Designing a minibinder against CheW

How can a helical protein grip a surface that mixes greasy side chains, charged groups and strand backbone? Covering nonpolar atoms is generally favorable, but polar groups stripped of water need new partners. This site on the chemotaxis protein CheW, from the Terrabacteria group, poses that problem for a 74-residue minibinder.

Target sequence: MEHQLVVFELENEKYGVDIASVEGIIKMQEITRLPHAPEFIEGITNLRGTIVPVVDLRTRFGLPRKEPTRDTRIVIANMDSSKVGIIVDAVTQVIRVPEDKIEPPPQMSVTINSAFIKNIAKLESELVILLDLGKVLSTEEREALTVMA

Starting binder: AARRAVREFRRAVRRLFRETPFEEIEAKFDRAFRDFLAFPANQDSEEDREILLEGAIEIYDEGQEAEDELAREQ

A model of the two together, with the target as the first chain:
């Protein structure tokens, strides 16, 4: 059994999400800031008639902030029938990874909080950190953003 | 081959918007986009992967604009 992953970059590290969760990959577009939202929430955006909260992953992970570049992308993910946008430094590839190359996270060998990590995918010459999107923006957090909007 | 795949996907998306009832477009476009992403995973060249991924992003943007335009016509 193989997993297909959309691979993206933050601070020179490779991250991935299951392709089944990805509904789109878009360029940066207008984001409306929400007063009093948590710092890691960039705001909301109108995606194809739907209001979508947008997460700044650098801030969520405690990484240094970075101004968007021409490579900055928003990955649109489906979470329990709702959508969330995830700002990343670049989207680099889509890969197939055999299940036997997907392992639990090792002890503290990664740069971000292990609570956000589902698994590690071992590639030939690099590791890809598979994110648990439910930990990045929980249902409770998403619902709270809807009330604030 | 990568450029040809992007051109064919663009045509398929344009055809989808022309021939699909408005209420079905969101689901069918989402499915077509995901299918296109899944198949380029077999491209080994870095250049080909970049062409396919950038093409997918551009076509998604084109589809979003087309969908928004149709929505205004409802």
């Amino acid at each position: 059994m193989e997993h297909q992953l959309v691979v993206f970059e933050l601070e020179n590290e490779k991250y991935g999400v299951d392709i089944a969760s990805v509904e789109g990959i878009i360029k940066m577009q207008e984001i409306t800031r929400l007063p009093h939202a948590p710092e890691f929430i960039e705001g909301i955006t109108n995606l194809r008639g739907t209001i979508v909260p947008v997460v700044d992953l650098r801030t969520r992970f405690g990484l240094p902030r970075k101004e968007p570049t021409r490579d900055t992308r928003i990955v649109i993910a489906n979470m329990d029938s709702s959508k969330v946008g995830i700002i990343v430094d670049a989207v680099t590839q889509v890969i197939r990874v055999p299940e036997d190359k997907i392992e639990p996270p090792p002890q503290m060998s990664v740069t971000i909080n292990s609570a956000f990590i589902k698994n590690i995918a071992k590639l030939e010459s690099e590791l890809v950190i598979l994110l648990d999107l439910g930990k990045v923006l929980s249902t409770e957090e998403r619902e709270a953003l809807t009330v604030m909007a | 081959a990568a450029r040809r795949a992007v051109r064919e996907f663009r045509r398929a998306v344009r055809r989808l918007f022309r021939e699909t009832p408005f209420e079905e477009i969101e689901a069918k476009f989402d499915r077509a986009f995901r299918d296109f992403l899944a198949f380029p995973a077999n491209q080994d060249s870095e250049e080909d992967r970049e062409i396919l991924l950038e093409g997918a992003i551009e076509i998604y943007d084109e589809g979003q604009e087309a969908e928004d335009e149709l929505a205004r016509e409802q």

All structures and effects here are computed, not measured, and rest on a model's assessment of the predicted interface. Each candidate is made from, and compared with, the best design so far, called the incumbent. Substituted positions always belong to the binder.

1. What happens with F to L at position 33 and A to T at position 38, both in helix 2? F33 rests on target E23, G24 and I25, while the A38 backbone hydrogen-bonds to target Q4. Prediction: The candidate underperforms in silico, so the start stays. L33 only grazes target E23, and T38 meets target I19. Lost aromatic coverage is a plausible cause, though the substitutions are not separated.

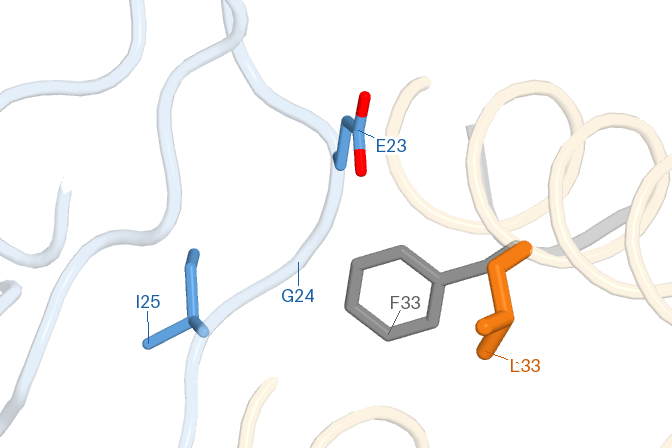
F to L at position 33, with the old side chain gray, the new one orange, and target E23, G24 and I25 blue. Dashes in these pictures mark polar contacts in a single prediction; the text counts only contacts that most of the models share.

2. How does L to Y at position 37 fare? This helix 2 leucine lies against target I25. Prediction: It underperforms by a wide margin in silico and is dropped. The model cannot place the candidate reliably, so its contacts are unknown. A bulky ring with a polar tip may fit poorly here.

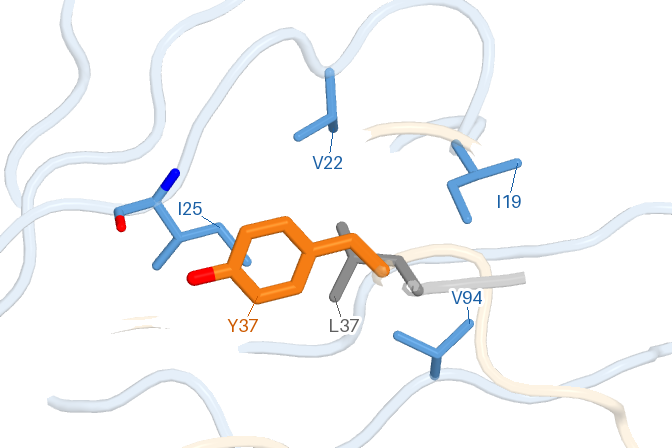
L to Y at position 37, overlaid on the incumbent's pose, with target I19, V22, I25 and V94.

3. What follows from E to Y at position 67, in helix 3? The glutamate leans on target R48 and forms a salt bridge with it. Prediction: The substitution is predicted to be helpful and enters the incumbent. Y67 still lies against R48, while binder E26 gains a salt bridge to that arginine. Aromatic rings suit arginine's flat, charged end, so the gain may come from supplying both a ring and an acid.

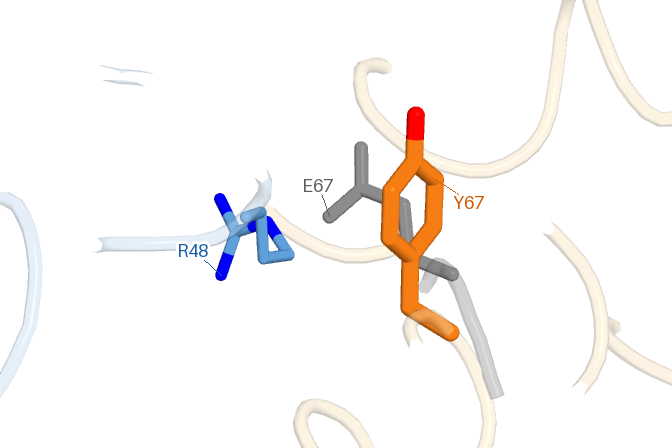
E to Y at position 67, beside target R48.

4. What about E to P at position 26? This helix 2 glutamate now touches target R48 and pairs with its charge. Prediction: Proline is predicted to be harmful, and E26 stays. P26 hardly reaches the arginine. It also lacks a backbone amide hydrogen and may disturb the helix.

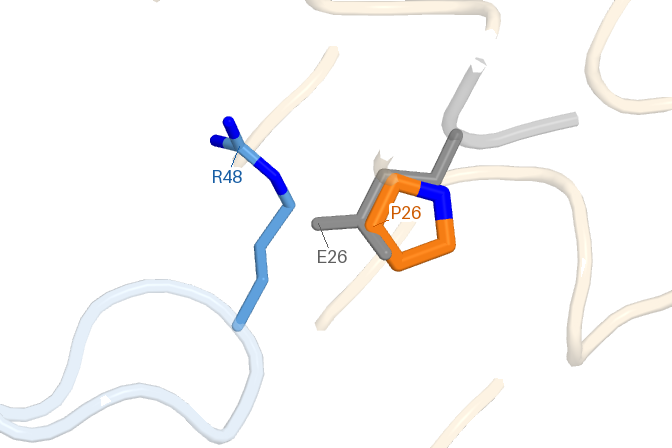
E to P at position 26, near target R48.

5. Does I to L at position 57 matter? The isoleucine, in helix 3, sits against target I25. Prediction: This candidate outperforms the incumbent in silico and replaces it. L57 touches target R73 as well as I25, and binder D61 gains a salt bridge to that arginine. Branching farther from the backbone probably improves the fit, and leucine generally suits helices better.

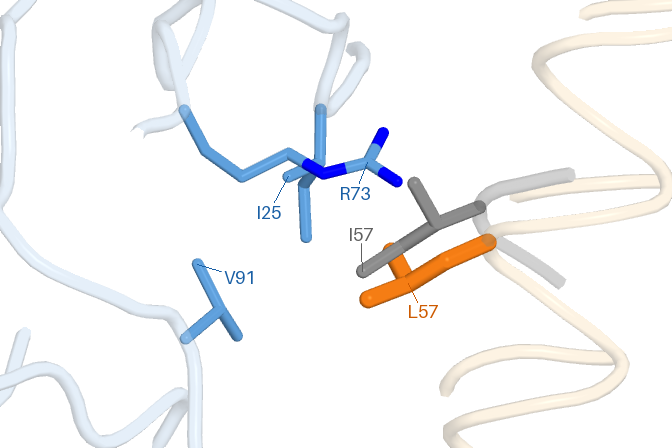
I to L at position 57, with target I25, R73 and V91.

6. What does A to G at position 1 do? This loop alanine has no lasting contact with CheW. Prediction: The change is predicted to be harmless, but brings no gain and is not kept. Glycine makes no stable contact either, which likely explains the tie.

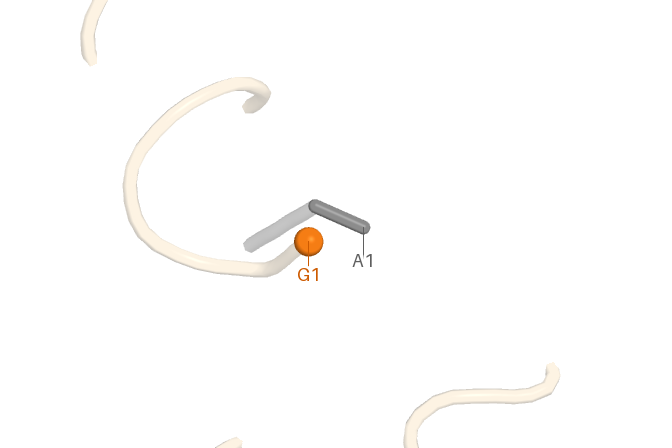
A to G at position 1, with no target residue close enough to show.

7. How does L to M at position 57 compare? Leucine contacts target I25 and R73. Prediction: Methionine underperforms in silico, leaving leucine in place. M57 keeps target I25 but trades R73 for V91, and binder D61 loses its salt bridge. A flexible, unbranched chain may fill this space less well.

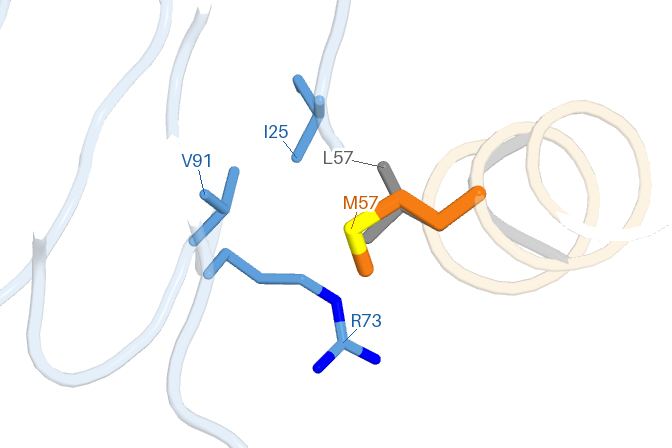
L to M at position 57, with target I25, R73 and V91.

8. What comes of pairing E to S at position 26 with P to G at position 40, both in helix 2? E26 forms a salt bridge with target R48, and P40 just brushes target V94. Prediction: The pair is predicted to be helpful, and both carry forward. S26 hydrogen-bonds to R48, while G40 remains at the fringe of V94. Binder R34 now reaches target I19, A20 and the V22 backbone. The helix may settle more favorably, but neither substitution can take sole credit.

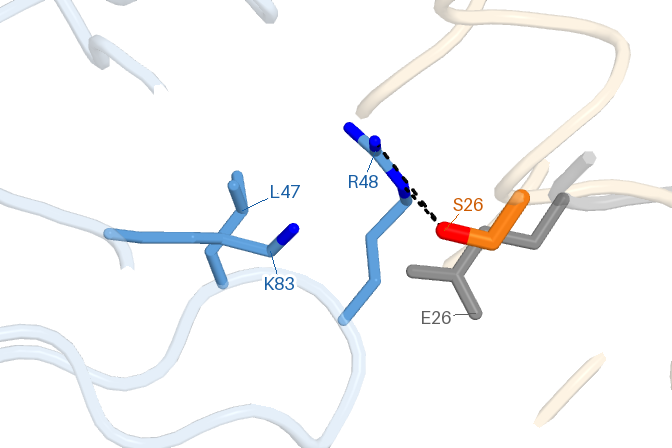
E to S at position 26, with target L47, R48 and K83.

9. What is the effect of N to S at position 42, in helix 2? N42 hydrogen-bonds to target Q4 and, through its backbone, to target R96. Prediction: The candidate ties in silico, so the incumbent stands. S42 keeps only the backbone bond. Binder A41 loses its bond to R96 while binder R49 gains contact with target V94, so gains and losses may offset.

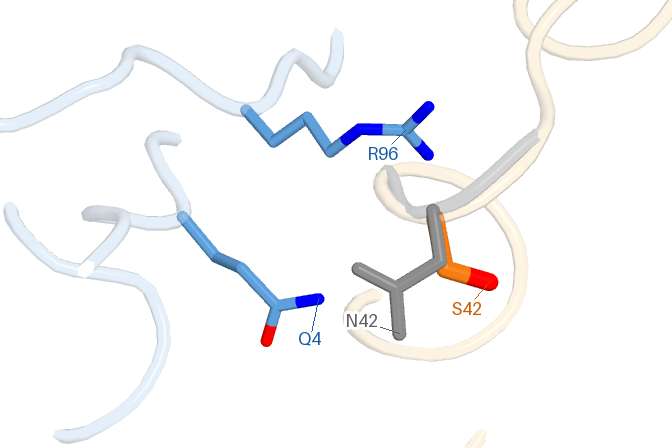
N to S at position 42, with target Q4 and R96.

10. Does a charge reversal, E to R at position 47, register? This helix 3 glutamate has no steady partner on CheW. Prediction: It is predicted to be harmless and is not adopted. Arginine finds no partner either, suggesting that charge matters little here.

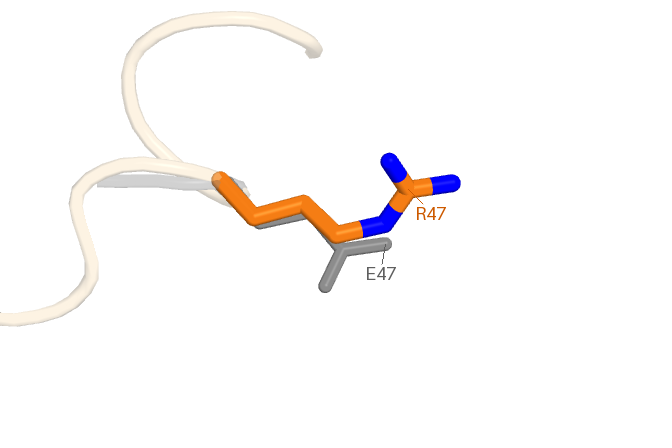
E to R at position 47, with no target residue near enough to draw.

11. What about D to N at position 30, in helix 2? The aspartate forms a salt bridge with target R48 but also touches the like-charged target E23. Prediction: The two designs run level in silico, and D30 stays. N30 hydrogen-bonds to both target residues. Relief from repulsion may balance the lost attraction.

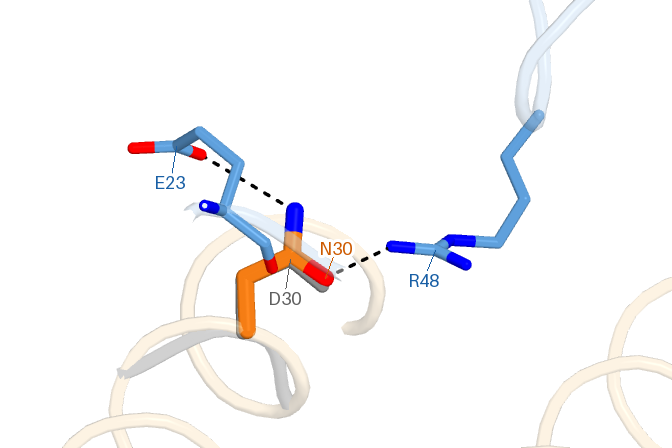
D to N at position 30, with target E23 and R48.

12. How do Y to L at position 60 and Y to F at position 67 fare together in helix 3? Y60 covers target G24, I25 and I26 and hydrogen-bonds to target R48, which Y67 also touches. Prediction: The pair is predicted to be very harmful and is discarded. L60 and F67 keep the same packing partners, but the hydrogen bond from position 60 disappears. That loss may matter, though this candidate alone cannot apportion blame.

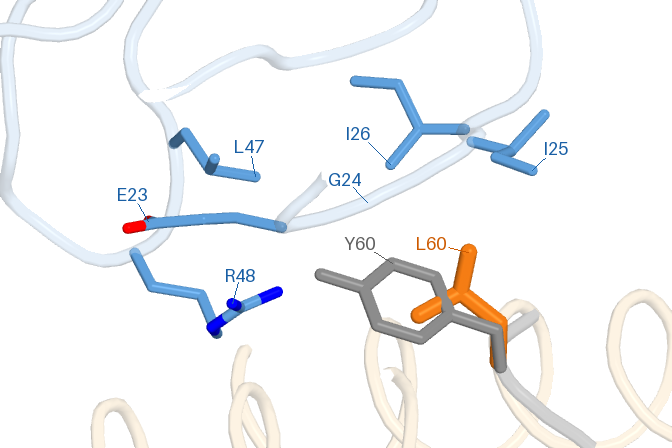
Y to L at position 60, with target G24, I25, I26 and R48 among the residues shown.

13. What happens with L to V at position 37 plus A to Y at position 41, in helix 2? L37 touches target I19 and V94. A41 sits on target V94 and I95 and bonds backbone to backbone with target R96. Prediction: The candidate underperforms badly in silico, and neither change is kept. V37 retains leucine's partners. Y41 spreads over target Q4, V94, I95 and R96 and hydrogen-bonds to Q4, but loses the backbone bond. Its bulk may hold the chains apart, although valine could also contribute.

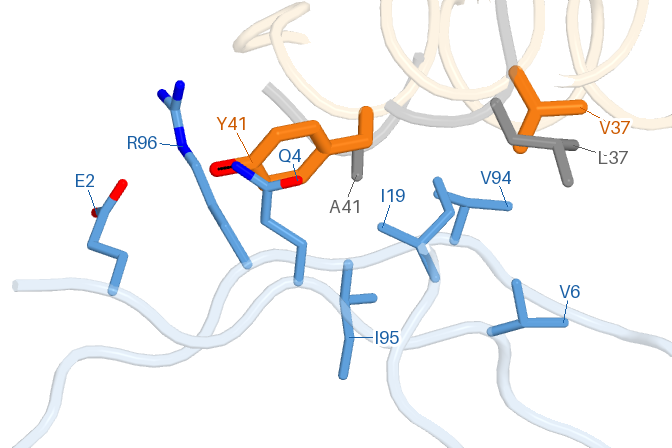
A to Y at position 41 and L to V at position 37, with target residues including Q4, I19, V94, I95 and R96.

14. Does D to T at position 61 make a difference? This helix 3 aspartate rests on target K27 and forms a salt bridge with target R73. Prediction: The substitution is predicted to be harmless, and the incumbent remains. T61 loses the bridge and only skims K27. The bridge therefore seems dispensable, and is unlikely to explain leucine's advantage at position 57.

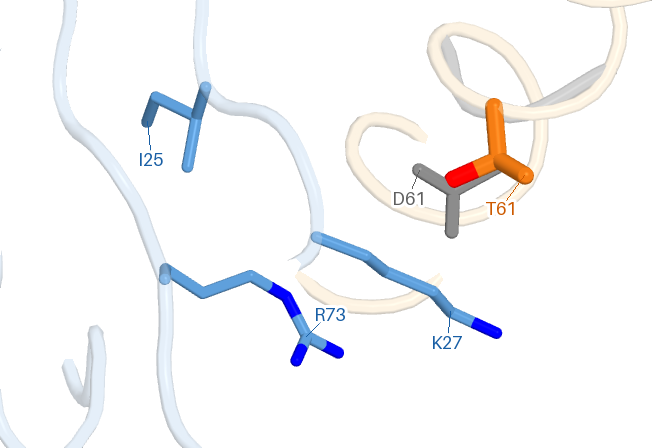
D to T at position 61, with target I25, K27 and R73.

15. What does L to F at position 37 bring? Leucine lies against target I19 and V94. Prediction: Phenylalanine underperforms in silico and is set aside. It keeps both partners and adds target V6, V22 and I25, yet binder F33 loses its own contact with I25. The ring may crowd its neighbor, an interpretation that also fits the tyrosine result.

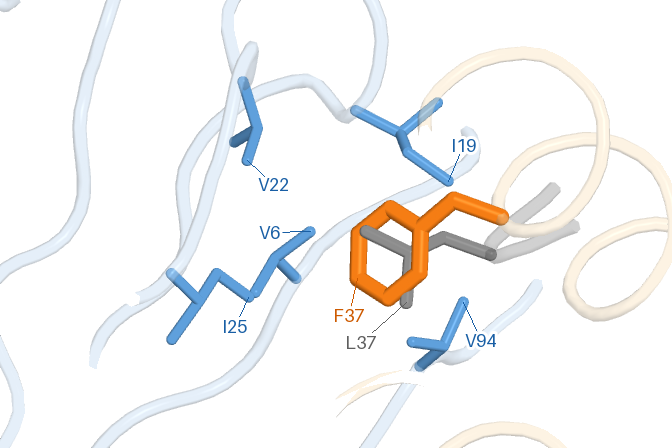
L to F at position 37, with target V6, I19, V22, I25 and V94.

16. How about D to N at position 61 with Q to R at position 64, in helix 3? D61 engages target K27 and R73, while Q64 touches target I26 and hydrogen-bonds to target R48. Prediction: Together they are predicted to be harmful and are not kept. N61 makes only glancing contacts. R64 touches target I26 and L47, and bonds to target Q29 instead of R48. Since threonine is tolerated at position 61, suspicion falls on the added positive charge near R48, but its effect is not isolated.

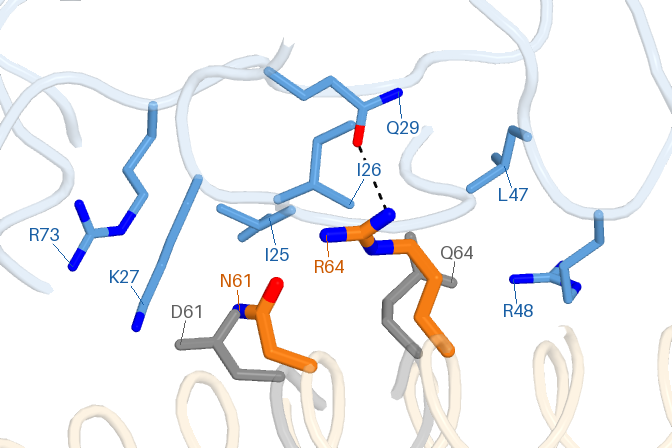
Q to R at position 64 and D to N at position 61, with target residues including I26, K27, Q29, R48 and R73.

17. What follows from F to R at position 33? The ring lies over target G24 and I25. Prediction: The candidate underperforms severely in silico, so F33 stays. R33 hydrogen-bonds to the backbone of target E23 but brings its charge close to target R48. Repulsion and lost nonpolar coverage probably both count, and the latter fits the earlier candidate carrying leucine here.

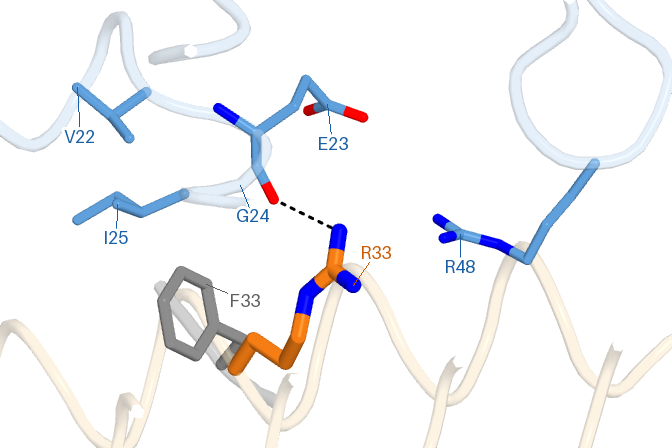
F to R at position 33, with target V22, E23, G24, I25 and R48.

18. What does Y to L at position 60 do by itself? Tyrosine spans target G24, I25 and I26 and hydrogen-bonds to target R48. Prediction: It is predicted to be very harmful and is rejected. L60 holds I25 and I26 but loses G24 and the hydrogen bond. This substitution thus suffices for a large loss without any change at position 67, probably because tyrosine supplies both a flat surface and a polar tip.

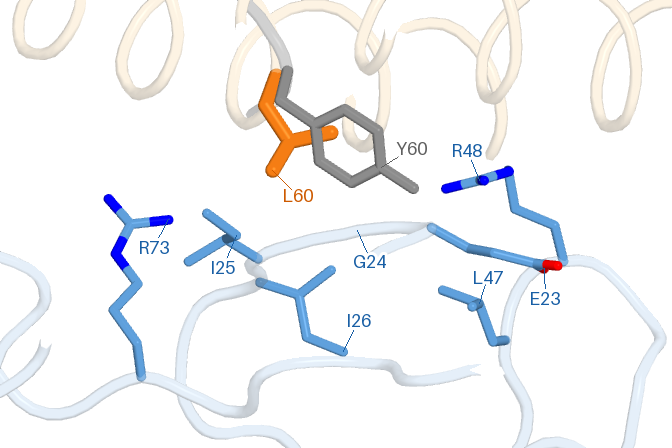
Y to L at position 60, with target residues including G24, I25, I26, R48 and R73.

The best design overall is candidate 8, which far outperforms the start in silico. It carries E to S at position 26, P to G at position 40, I to L at position 57 and E to Y at position 67.

Final binder: AARRAVREFRRAVRRLFRETPFEEISAKFDRAFRDFLAFGANQDSEEDREILLEGALEIYDEGQEAYDELAREQ

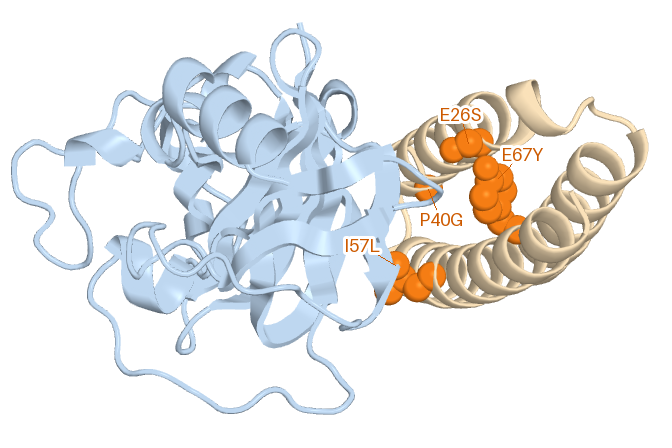
The final complex, with CheW pale blue, the binder pale orange, and side chains that differ from the start as orange spheres.

What does CheW want from a binder? The predictions favor two aromatic residues over the target strand around G24 and I25: phenylalanine at binder position 33, and tyrosine at 60, which also bonds to target R48. Beside them, they favor leucine at 37, against target I19 and V94, and leucine at 57, against target I25.

Around target R48, the favored arrangement is tyrosine at binder position 67 with polar partners at 26, 30 and 64. Serine at 26 is supported only together with glycine at 40, and either aspartate or asparagine serves at 30. A small residue at 41 appears to allow backbone pairing with target R96. Binder positions 1, 42, 47 and 61 tolerate the single substitutions tried.

The predictions argue against proline at 26, arginine at 33, aromatic rings at 37, methionine at 57 and leucine at 60. Less certainly, because the evidence comes from paired substitutions, they also disfavor bulk at 41 and positive charge at 64.